This site sets a binder a mixed chemical problem. The target, pyocin activator protein PrtN from Herbaspirillum huttiense, presents hydrophobic side chains on both helices and loops, with charged groups close by. A binder has to cover the greasy parts without stranding those charges away from water or a partner. All structures and binding effects described here are computed, not measured.

Target sequence: MTSEFNSEDGHLDLDILMARELTRQYGPLLSGENLRLALGYASKEAYRMAMARKTLPVPVFDIEFRRGKFALTLDVAKWLVEQRMKAVPGTIEGEEP

The starting binder, a 66-residue helical miniprotein: MSEEDKEFLEAFSDDPEKYLEAFKMARAYYEKKAKEGEASEEIDERIKELDKYIKLLEALIEEQKQ

The two are predicted to dock like this:
Amino acid sequence: MTSEFNSEDGHLDLDILMARELTRQYGPLLSGENLRLALGYASKEAYRMAMARKTLPVPVFDIEFRRGKFALTLDVAKWLVEQRMKAVPGTIEGEEP
Amino acid sequence: MSEEDKEFLEAFSDDPEKYLEAFKMARAYYEKKAKEGEASEEIDERIKELDKYIKLLEALIEEQKQ
């Protein structure tokens, strides 16, 4: 009987909170070890391999005259919320056509 | 522009100029890739998305000057 409520409103609130917290900590860009850890790569080797194969879960880009890859903190926050929603009991994974 | 996108960008309202700079840096990268022959629908869609965010952040900055 509670399905009247639009669940996407709850998802949006988590996105906003996550973006604010990550932005407070790191600013608008994530790179280096902070980006690796935020994406959940404990292994530097696995992270470098994913980067080389372009299989990182968020878009990354170069900045002129800077080394390494950068990601928008906004994109990382959205991805993290998606991972948390998959882990919540009662979430229907793979249900969407 | 969806309401979700507007609410998401309001998280940057404290210092939108820093985020504007970051979005412009990302956009410059994808624009460079398109000019270097890597143009694709994915790159074009990414540029369009970044342009929407840049436009909203510029509007927020303009409002804060009032």
């Amino acid at each position: 009987m509670t399905s009247e409520f639009n669940s996407e409103d709850g998802h949006l609130d988590l996105d906003i909170l996550m973006a604010r917290e990550l932005t407070r900590q790191y600013g608008p860009l994530l790179s280096g070890e902070n980006l690796r850890l935020a994406l959940g790569y404990a292994s530097k080797e696995a992270y470098r391999m994913a980067m080389a194969r372009k299989t990182l879960p968020v878009p990354v880009f170069d900045i002129e005259f800077r080394r390494g890859k950068f990601a928008l903190t906004l994109d990382v926050a959205k991805w993290l919320v998606e991972q948390r929603m998959k882990a919540v009991p009662g979430t229907i994974e793979g249900e969407e056509p | 522009m969806s309401e979700e996108d507007k609410e998401f960008l309001e998280a940057f309202s404290d210092d939108p100029e820093k985020y504007l700079e970051a979005f412009k840096m990302a956009r410059a990268y994808y624009e460079k890739k398109a000019k270097e022959g890597e143009a694709s629908e994915e790159i074009d869609e990414r540029i369009k998305e970044l342009d929407k965010y840049i436009k909203l952040l510029e509007a927020l900055i303009e409002e804060q000057k009032q």

Each step changes the running best, which is replaced only by a variant predicted to bind better. Changes always refer to binder residues, and their contact partners are the target's.

## Step 1: Along helix 2

In A22->Q + A26->M + K33->Y, the first alanine originally rests on target P28 and L29 and the second on F61 and L72, while K33 has no steady partner. Carrying these changes, the binder is predicted to interact far more weakly than the running best. No reliable pose emerges, perhaps because longer side chains crowd the spaces the alanines fit.

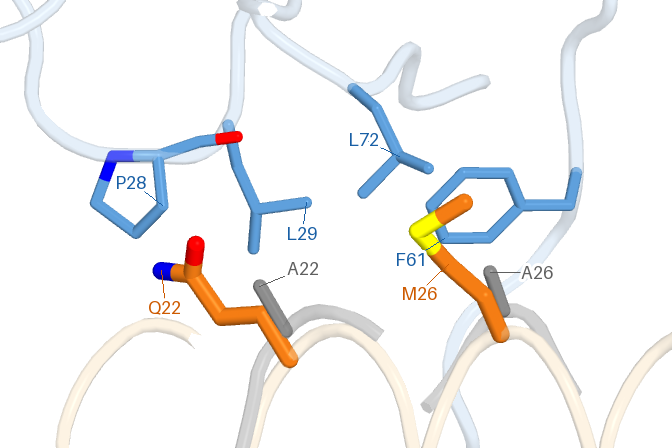
A22->Q + A26->M overlaid on the earlier pose near target P28, L29, F61 and L72, with old side chains gray, new ones orange and target residues blue. In every panel, a dashed line is a polar contact in that particular model; the description keeps to bonds found in a majority of the models.

## Step 2: Two charged residues

E7->L + R46->Y replaces a helix 1 glutamate that grazes target L12 and I16, and a helix 3 arginine that lies on P59 and pairs with D75. Bottom line: much poorer predicted binding, with no dependable pose. Tyrosine cannot form the arginine's salt bridge, which may be the cost.

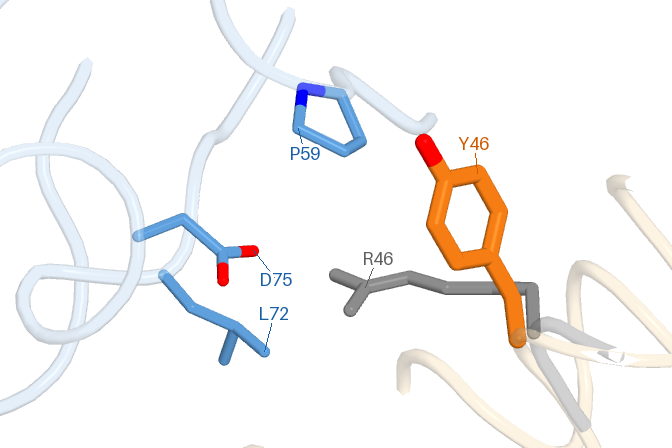
R46->Y overlaid on the earlier pose, beside target P59, L72 and D75.

## Step 3: Helices 2 and 3

M25->L + Y29->H + R46->Y alters the residues touching target I63, F61/D62 and P59/D75, respectively. Predicted binding worsens sharply, and the binder cannot be placed with confidence. The arginine is again a suspect, though histidine also offers F61 less hydrophobic surface.

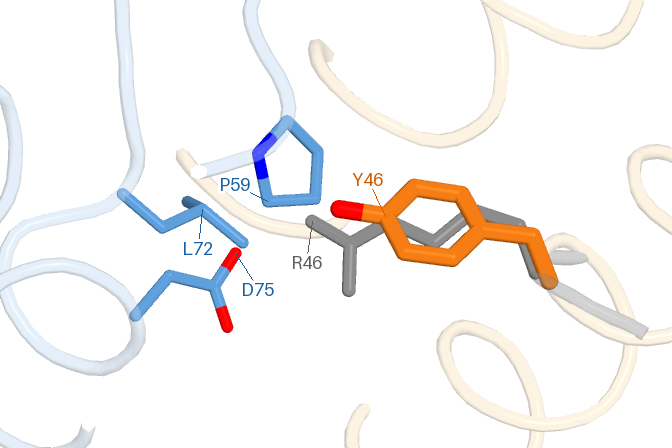
R46->Y near target P59, L72 and D75, superposed on the earlier pose.

## Step 4: Aromatics and an arginine

Before E7->F + Y19->F + M25->R + A26->Y, E7 brushes target L12 and I16, Y19 covers T23 and P28, M25 meets I63, and A26 meets F61 and L72. The modelled interaction is far weaker, with no trustworthy pose. A ring at 26 or a charge beside target I63 could each be responsible.

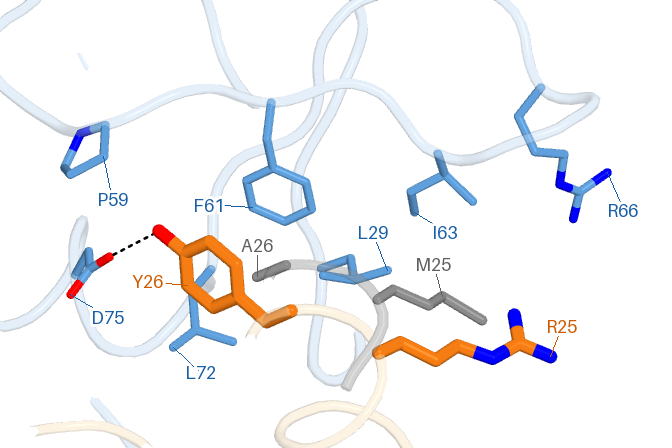
A26->Y + M25->R with target L29, F61, I63, R66 and L72.

## Step 5: Three rings

F8->V + Y30->Q + Y53->A replaces an aromatic on each helix. F8 contacts target I16 and L74, Y30 hydrogen-bonds to the V60 backbone, and Y53 touches L74 and hydrogen-bonds to K78. The bottom line is much poorer computed binding, without a settled pose. Shrinking both residues over L74 plausibly leaves it uncovered.

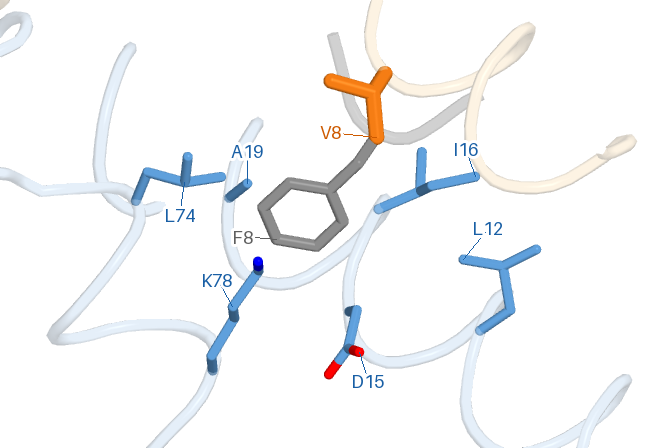
F8->V overlaid on the earlier pose, near target I16, A19, L74 and K78.

## Step 6: Facing the target's loops

K18->I + A22->S + M25->E + R46->Y changes the partners of target P28, P28/L29, I63 and P59/D75, in that order. Predicted binding falls steeply, and no convincing pose remains. Besides removing the arginine, the set puts polar groups against hydrophobic loop residues, a likely penalty.

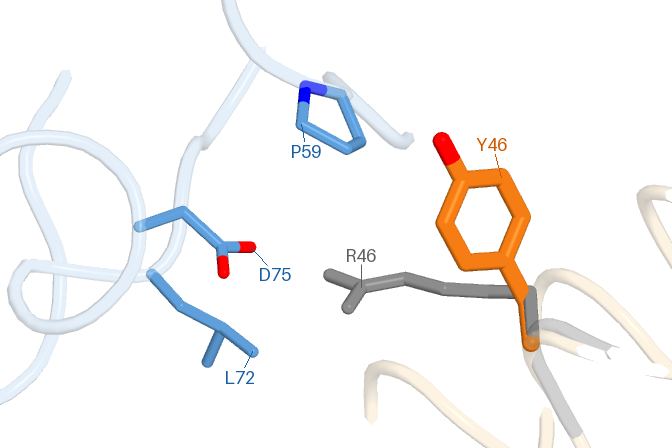
R46->Y with target P59, L72 and D75, laid onto the earlier pose.

## Step 7: Helices 1 and 3

In E10->K + F12->Q + R46->L, the outgoing E10 skims target R20, F12 rests on L74, and R46 engages P59 and D75. The variant is expected to bind far more weakly, and its pose is uncertain. Every replacement of R46 so far accompanies a large loss, which suggests the arginine matters, although it is never changed alone.

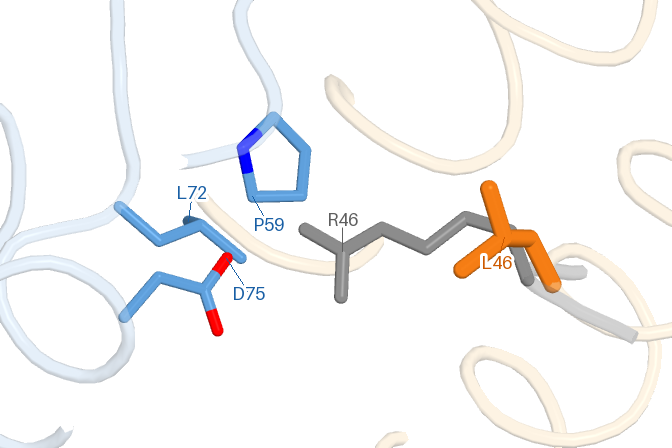
R46->L overlaid on the earlier pose, beside target P59, L72 and D75.

## Step 8: Helix 1 and its loop

E7->L + D15->Y replaces the glutamate grazing target L12 and I16 and a loop aspartate with no steady contact. Bottom line: predicted binding is essentially unaffected, so the starting design stays. L7 settles on target I16, while Y15 only brushes T23. Since leucine is tolerated here, R46->Y is the likelier cause of the loss in step 2.

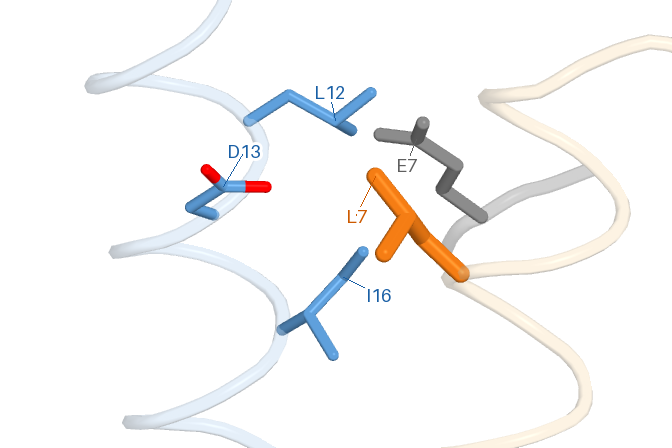
E7->L beside target L12, D13 and I16.

## Step 9: Rearranging charges

In E4->R + E7->L + K18->E + Y30->W, the old E4 touches target L12, E7 skims L12 and I16, K18 lies on P28, and Y30 bonds to the V60 backbone. Predicted binding improves, making this the running best.

R4 forms a salt bridge with target D15, hydrogen-bonds to the L12 backbone and touches I16, while L7 meets D13 and I16. E18 stays on P28, and W30 merely grazes P59 through F61. The binder's F8 and R46 lose contact with target L74 and P59, respectively. A positive charge facing an acidic stretch is an appealing explanation, but all four changes share the result.

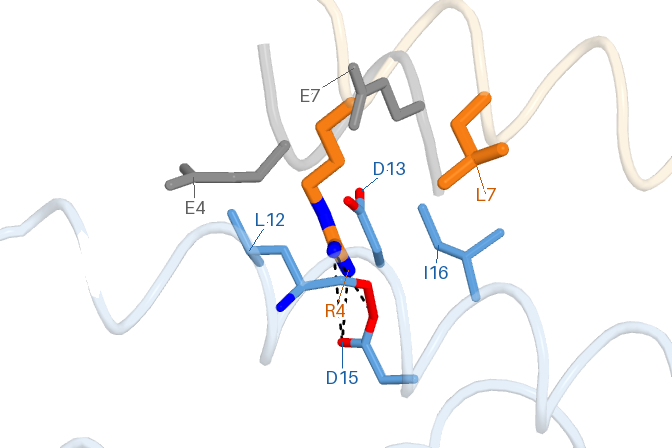
E4->R + E7->L with target L12, D13, D15 and I16.

## Step 10: Positions 11 and 18

A11->N + E18->Y changes residues resting on target R20 and P28. The computed interaction is far weaker than that of the running best. Both new residues keep those partners, and the binder's W30 gains contact with target P59, so the contacts do not explain the drop.

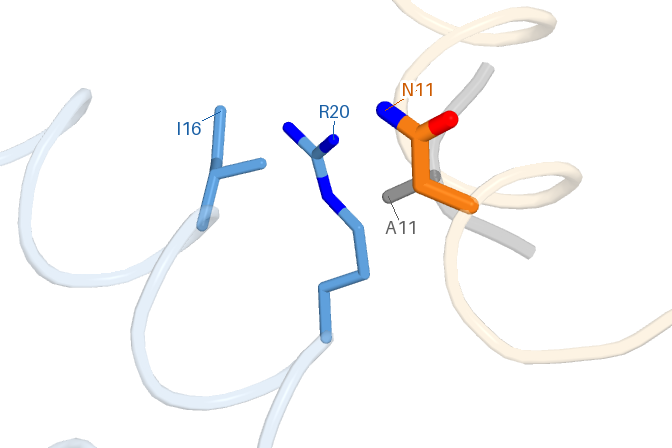
A11->N beside target I16 and R20.

## Step 11: Both ends of helix 1

For E3->R + F12->M + D15->Y, the binder's E3 and D15 have no steady partners, while F12 now lies on target A19, R20 and T23. Bottom line: improved predicted binding, and all three changes carry forward.

R3 pairs with target D9 and touches L12, M12 reaches L74, and Y15 covers T23. The binder's F8 regains target L74 and adds K78, though a few other contacts fade. The gain may come from another complementary charge, together with a flexible methionine and a tyrosine dividing the hydrophobic surface between them.

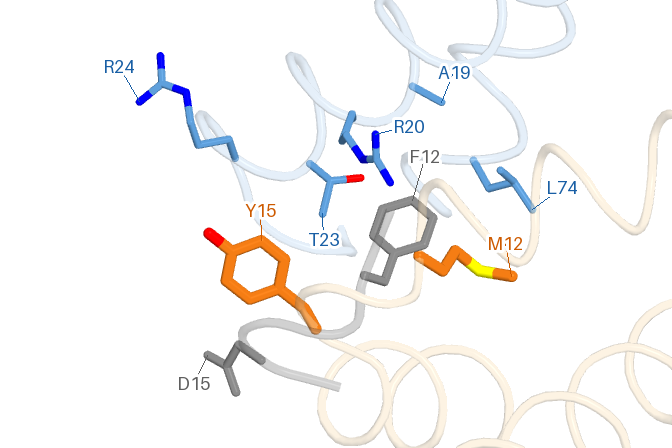
F12->M + D15->Y with target A19, R20, T23 and L74.

## Step 12: Longer side chains

D14->E + A22->K lengthens a loop aspartate paired with target R20 and the alanine on P28 and L29. Modelled binding worsens greatly. E14 pairs with target R24 instead, and K22 keeps the alanine's partners. The shifted salt bridge or a charge against hydrophobic residues could be at fault.

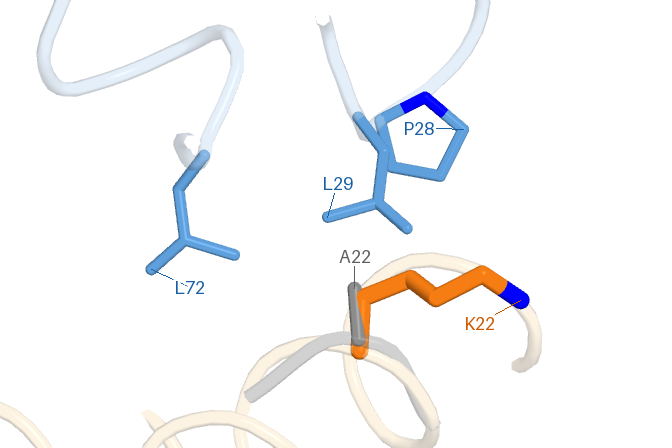
A22->K near target P28, L29 and L72.

## Step 13: Tyrosine and proline

M12->Y + A22->P replaces the methionine on target L74 and the alanine on P28 and L29. The predicted interaction is weaker. Y12 only skims its target neighbours, the binder's F8 loses target L74, and new salt bridges elsewhere do not compensate. P22 keeps the alanine's contacts, but proline lacks a backbone NH and may strain helix 2.

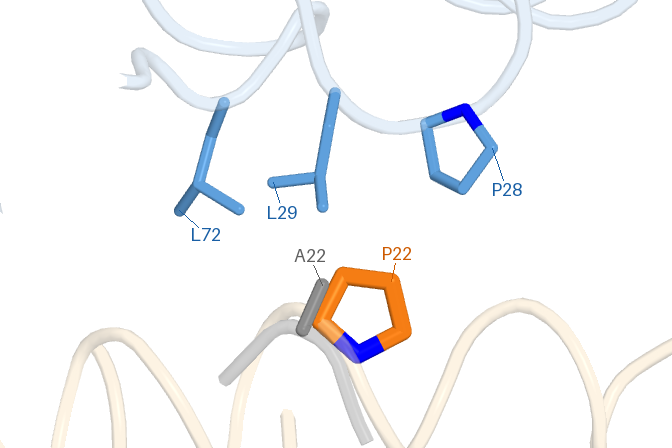
A22->P near target P28, L29 and L72.

## Step 14: Helices 1 and 2

Before R3->H + R4->W + A26->V + Y29->N, the arginines touch target L12 and pair with D9 and D15, A26 meets F61 and L72, and Y29 lies on F61 and D62. The bottom line is much poorer predicted binding.

The pose shifts: W4 moves to target K78 and V81, V26 meets L29 and F61, and N29 bonds to the D62 and E64 backbone. These contacts apparently cannot replace both arginine salt bridges and the ring over F61.

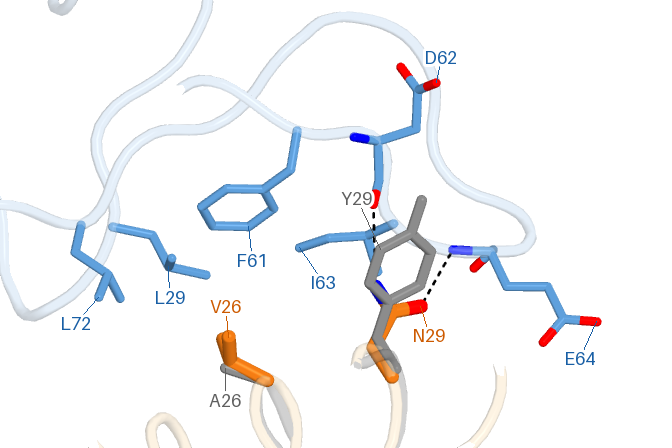
Y29->N + A26->V near target L29, F61, D62 and E64, with the old binder laid onto the new pose.

## Step 15: Exchanging hydrophobics

L7->M + M25->W changes the leucine on target L12 and I16 and the methionine on I63. Predicted binding holds about level, and the running best stays. M7 keeps the same partners and W25 adds target L29 and R66, but the binder's R3 leaves target L12 and its E10 loses a salt bridge to R20. Gains and losses may cancel.

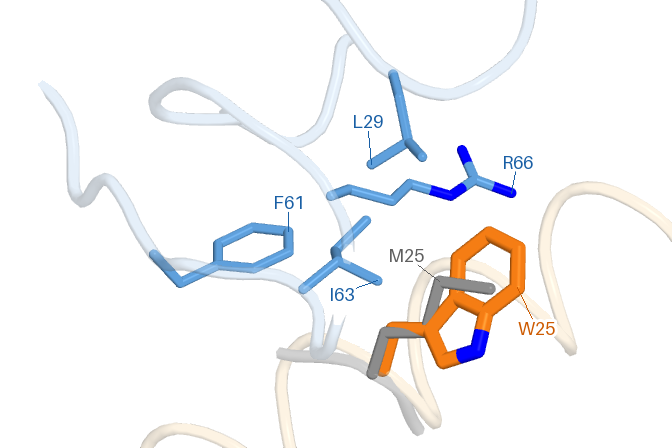
M25->W with target L29, F61, I63 and R66.

## Step 16: The loop and helix 2

D14->P + Y15->H + A22->G + Y29->M alters the partners of target R20, T23, P28/L29 and F61/D62, respectively. The interaction is computed to be far weaker, with no credible pose. Proline removes a salt bridge and glycine tends to loosen helices, but the causes cannot be separated.

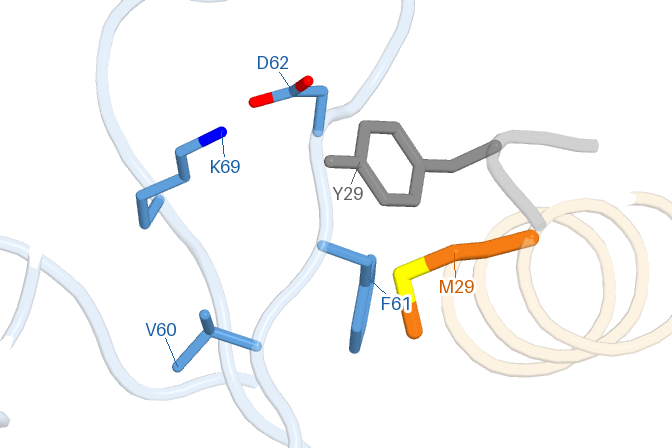
Y29->M near target V60, F61 and D62.

## Step 17: Across three helices

In L7->K + S13->L + F23->Y + Y53->Q, the old L7 covers target L12 and I16, S13 grazes R20, F23 meets L72, and Y53 engages L74 and K78. Bottom line: poorer expected binding.

K7 keeps its partners and adds a salt bridge to target D13, and Y23 stays on L72. L13 and Q53 make no steady contact, and the binder's E10 and E49 lose salt bridges to target R20 and K78. Those losses may outweigh the new pair.

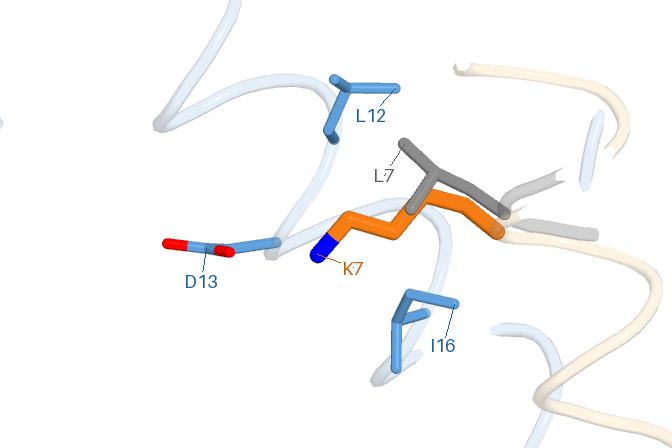
L7->K beside target L12, D13 and I16.

## Step 18: Two alanines and a leucine

A22->F + A26->R + L50->P replaces the alanines on target P28/L29 and F61/L72, plus a leucine just reaching L72. Predicted binding worsens. In a shifted pose, F22 touches target L29, F61, I63 and L72, R26 pairs with D75, and P50 has no steady partner. The binder's M12 leaves target L74. Bulk may displace the binder, and proline may also distort helix 3.

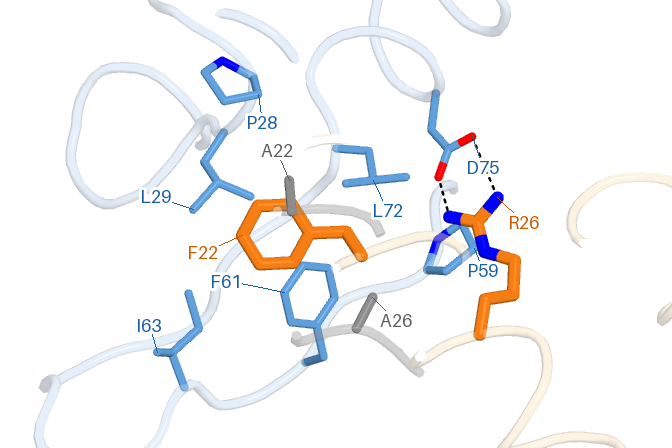
A22->F + A26->R with target L29, F61, I63, L72 and D75.

## Step 19: Two hydroxyl groups

F8->Y + F23->Y modifies the ring on target D15, A19, L74 and K78 and the ring on L72. The modelled interaction is stronger, giving a new running best. Y8 retains target D15 and L74, and Y23 retains L72. The binder's Y53 loses target L74 and K78, and its Y19 loses a hydrogen bond to the L74 backbone, so the contacts do not account for the gain.

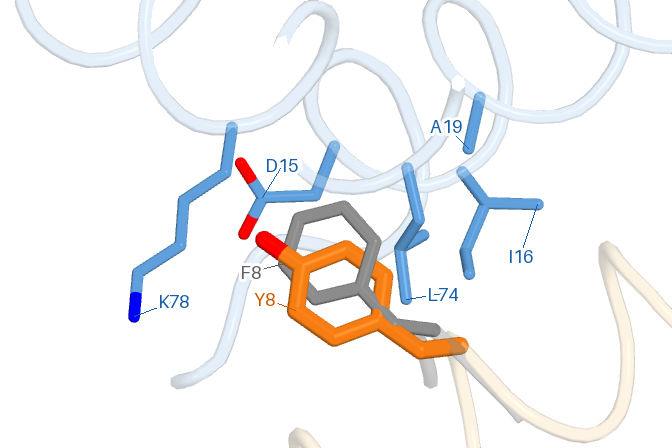
F8->Y with target D15, I16, A19, L74 and K78.

## What the target wants

The best design combines steps 9, 11 and 19. It has a confidently modelled interface and is predicted to bind far better than the start.

Final sequence: MSRRDKLYLEAMSDYPEEYLEAYKMARAYWEKKAKEGEASEEIDERIKELDKYIKLLEALIEEQKQ

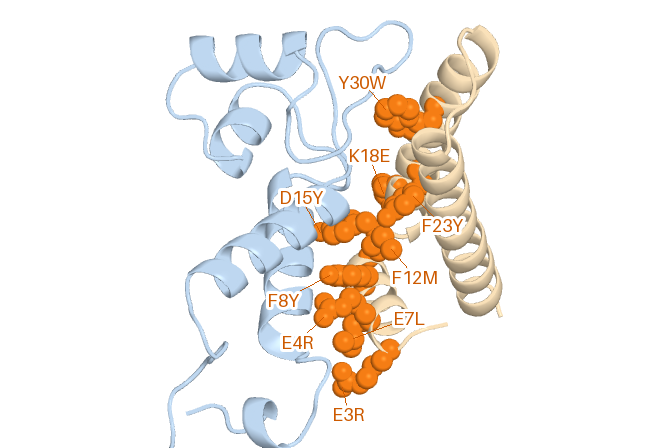
The final complex, with the target pale blue, the binder pale orange and side chains that differ from the start as orange spheres.

Because changes always come in groups, preferences at single positions are inferences. On helix 1, the predictions favor arginines at 3 and 4, which end up paired with target E8 and D15. They also favor hydrophobic cover: L7 on target L12 and I16, Y8 and M12 on L74, and a small A11 against A19 and R20. In the binder's loop, D14 pairs with target R20 and Y15 covers T23.

On helix 2, they favor alanine at 22 and 26, close against target P28, L29 and F61. Larger side chains surround these: Y19 on target T23 and P28, Y23 on L72, M25 on I63, and Y29 on F61 and D62. R46 on helix 3 also appears worth keeping, although its final contact is with target P59 rather than D75.

The predictions disfavor sets that replace A22, A26, Y29 or R46, shrink the aromatics over target L74, or put proline in a helix. They also caution against trusting added contacts alone, since several variants gain new partners and are still predicted to bind worse.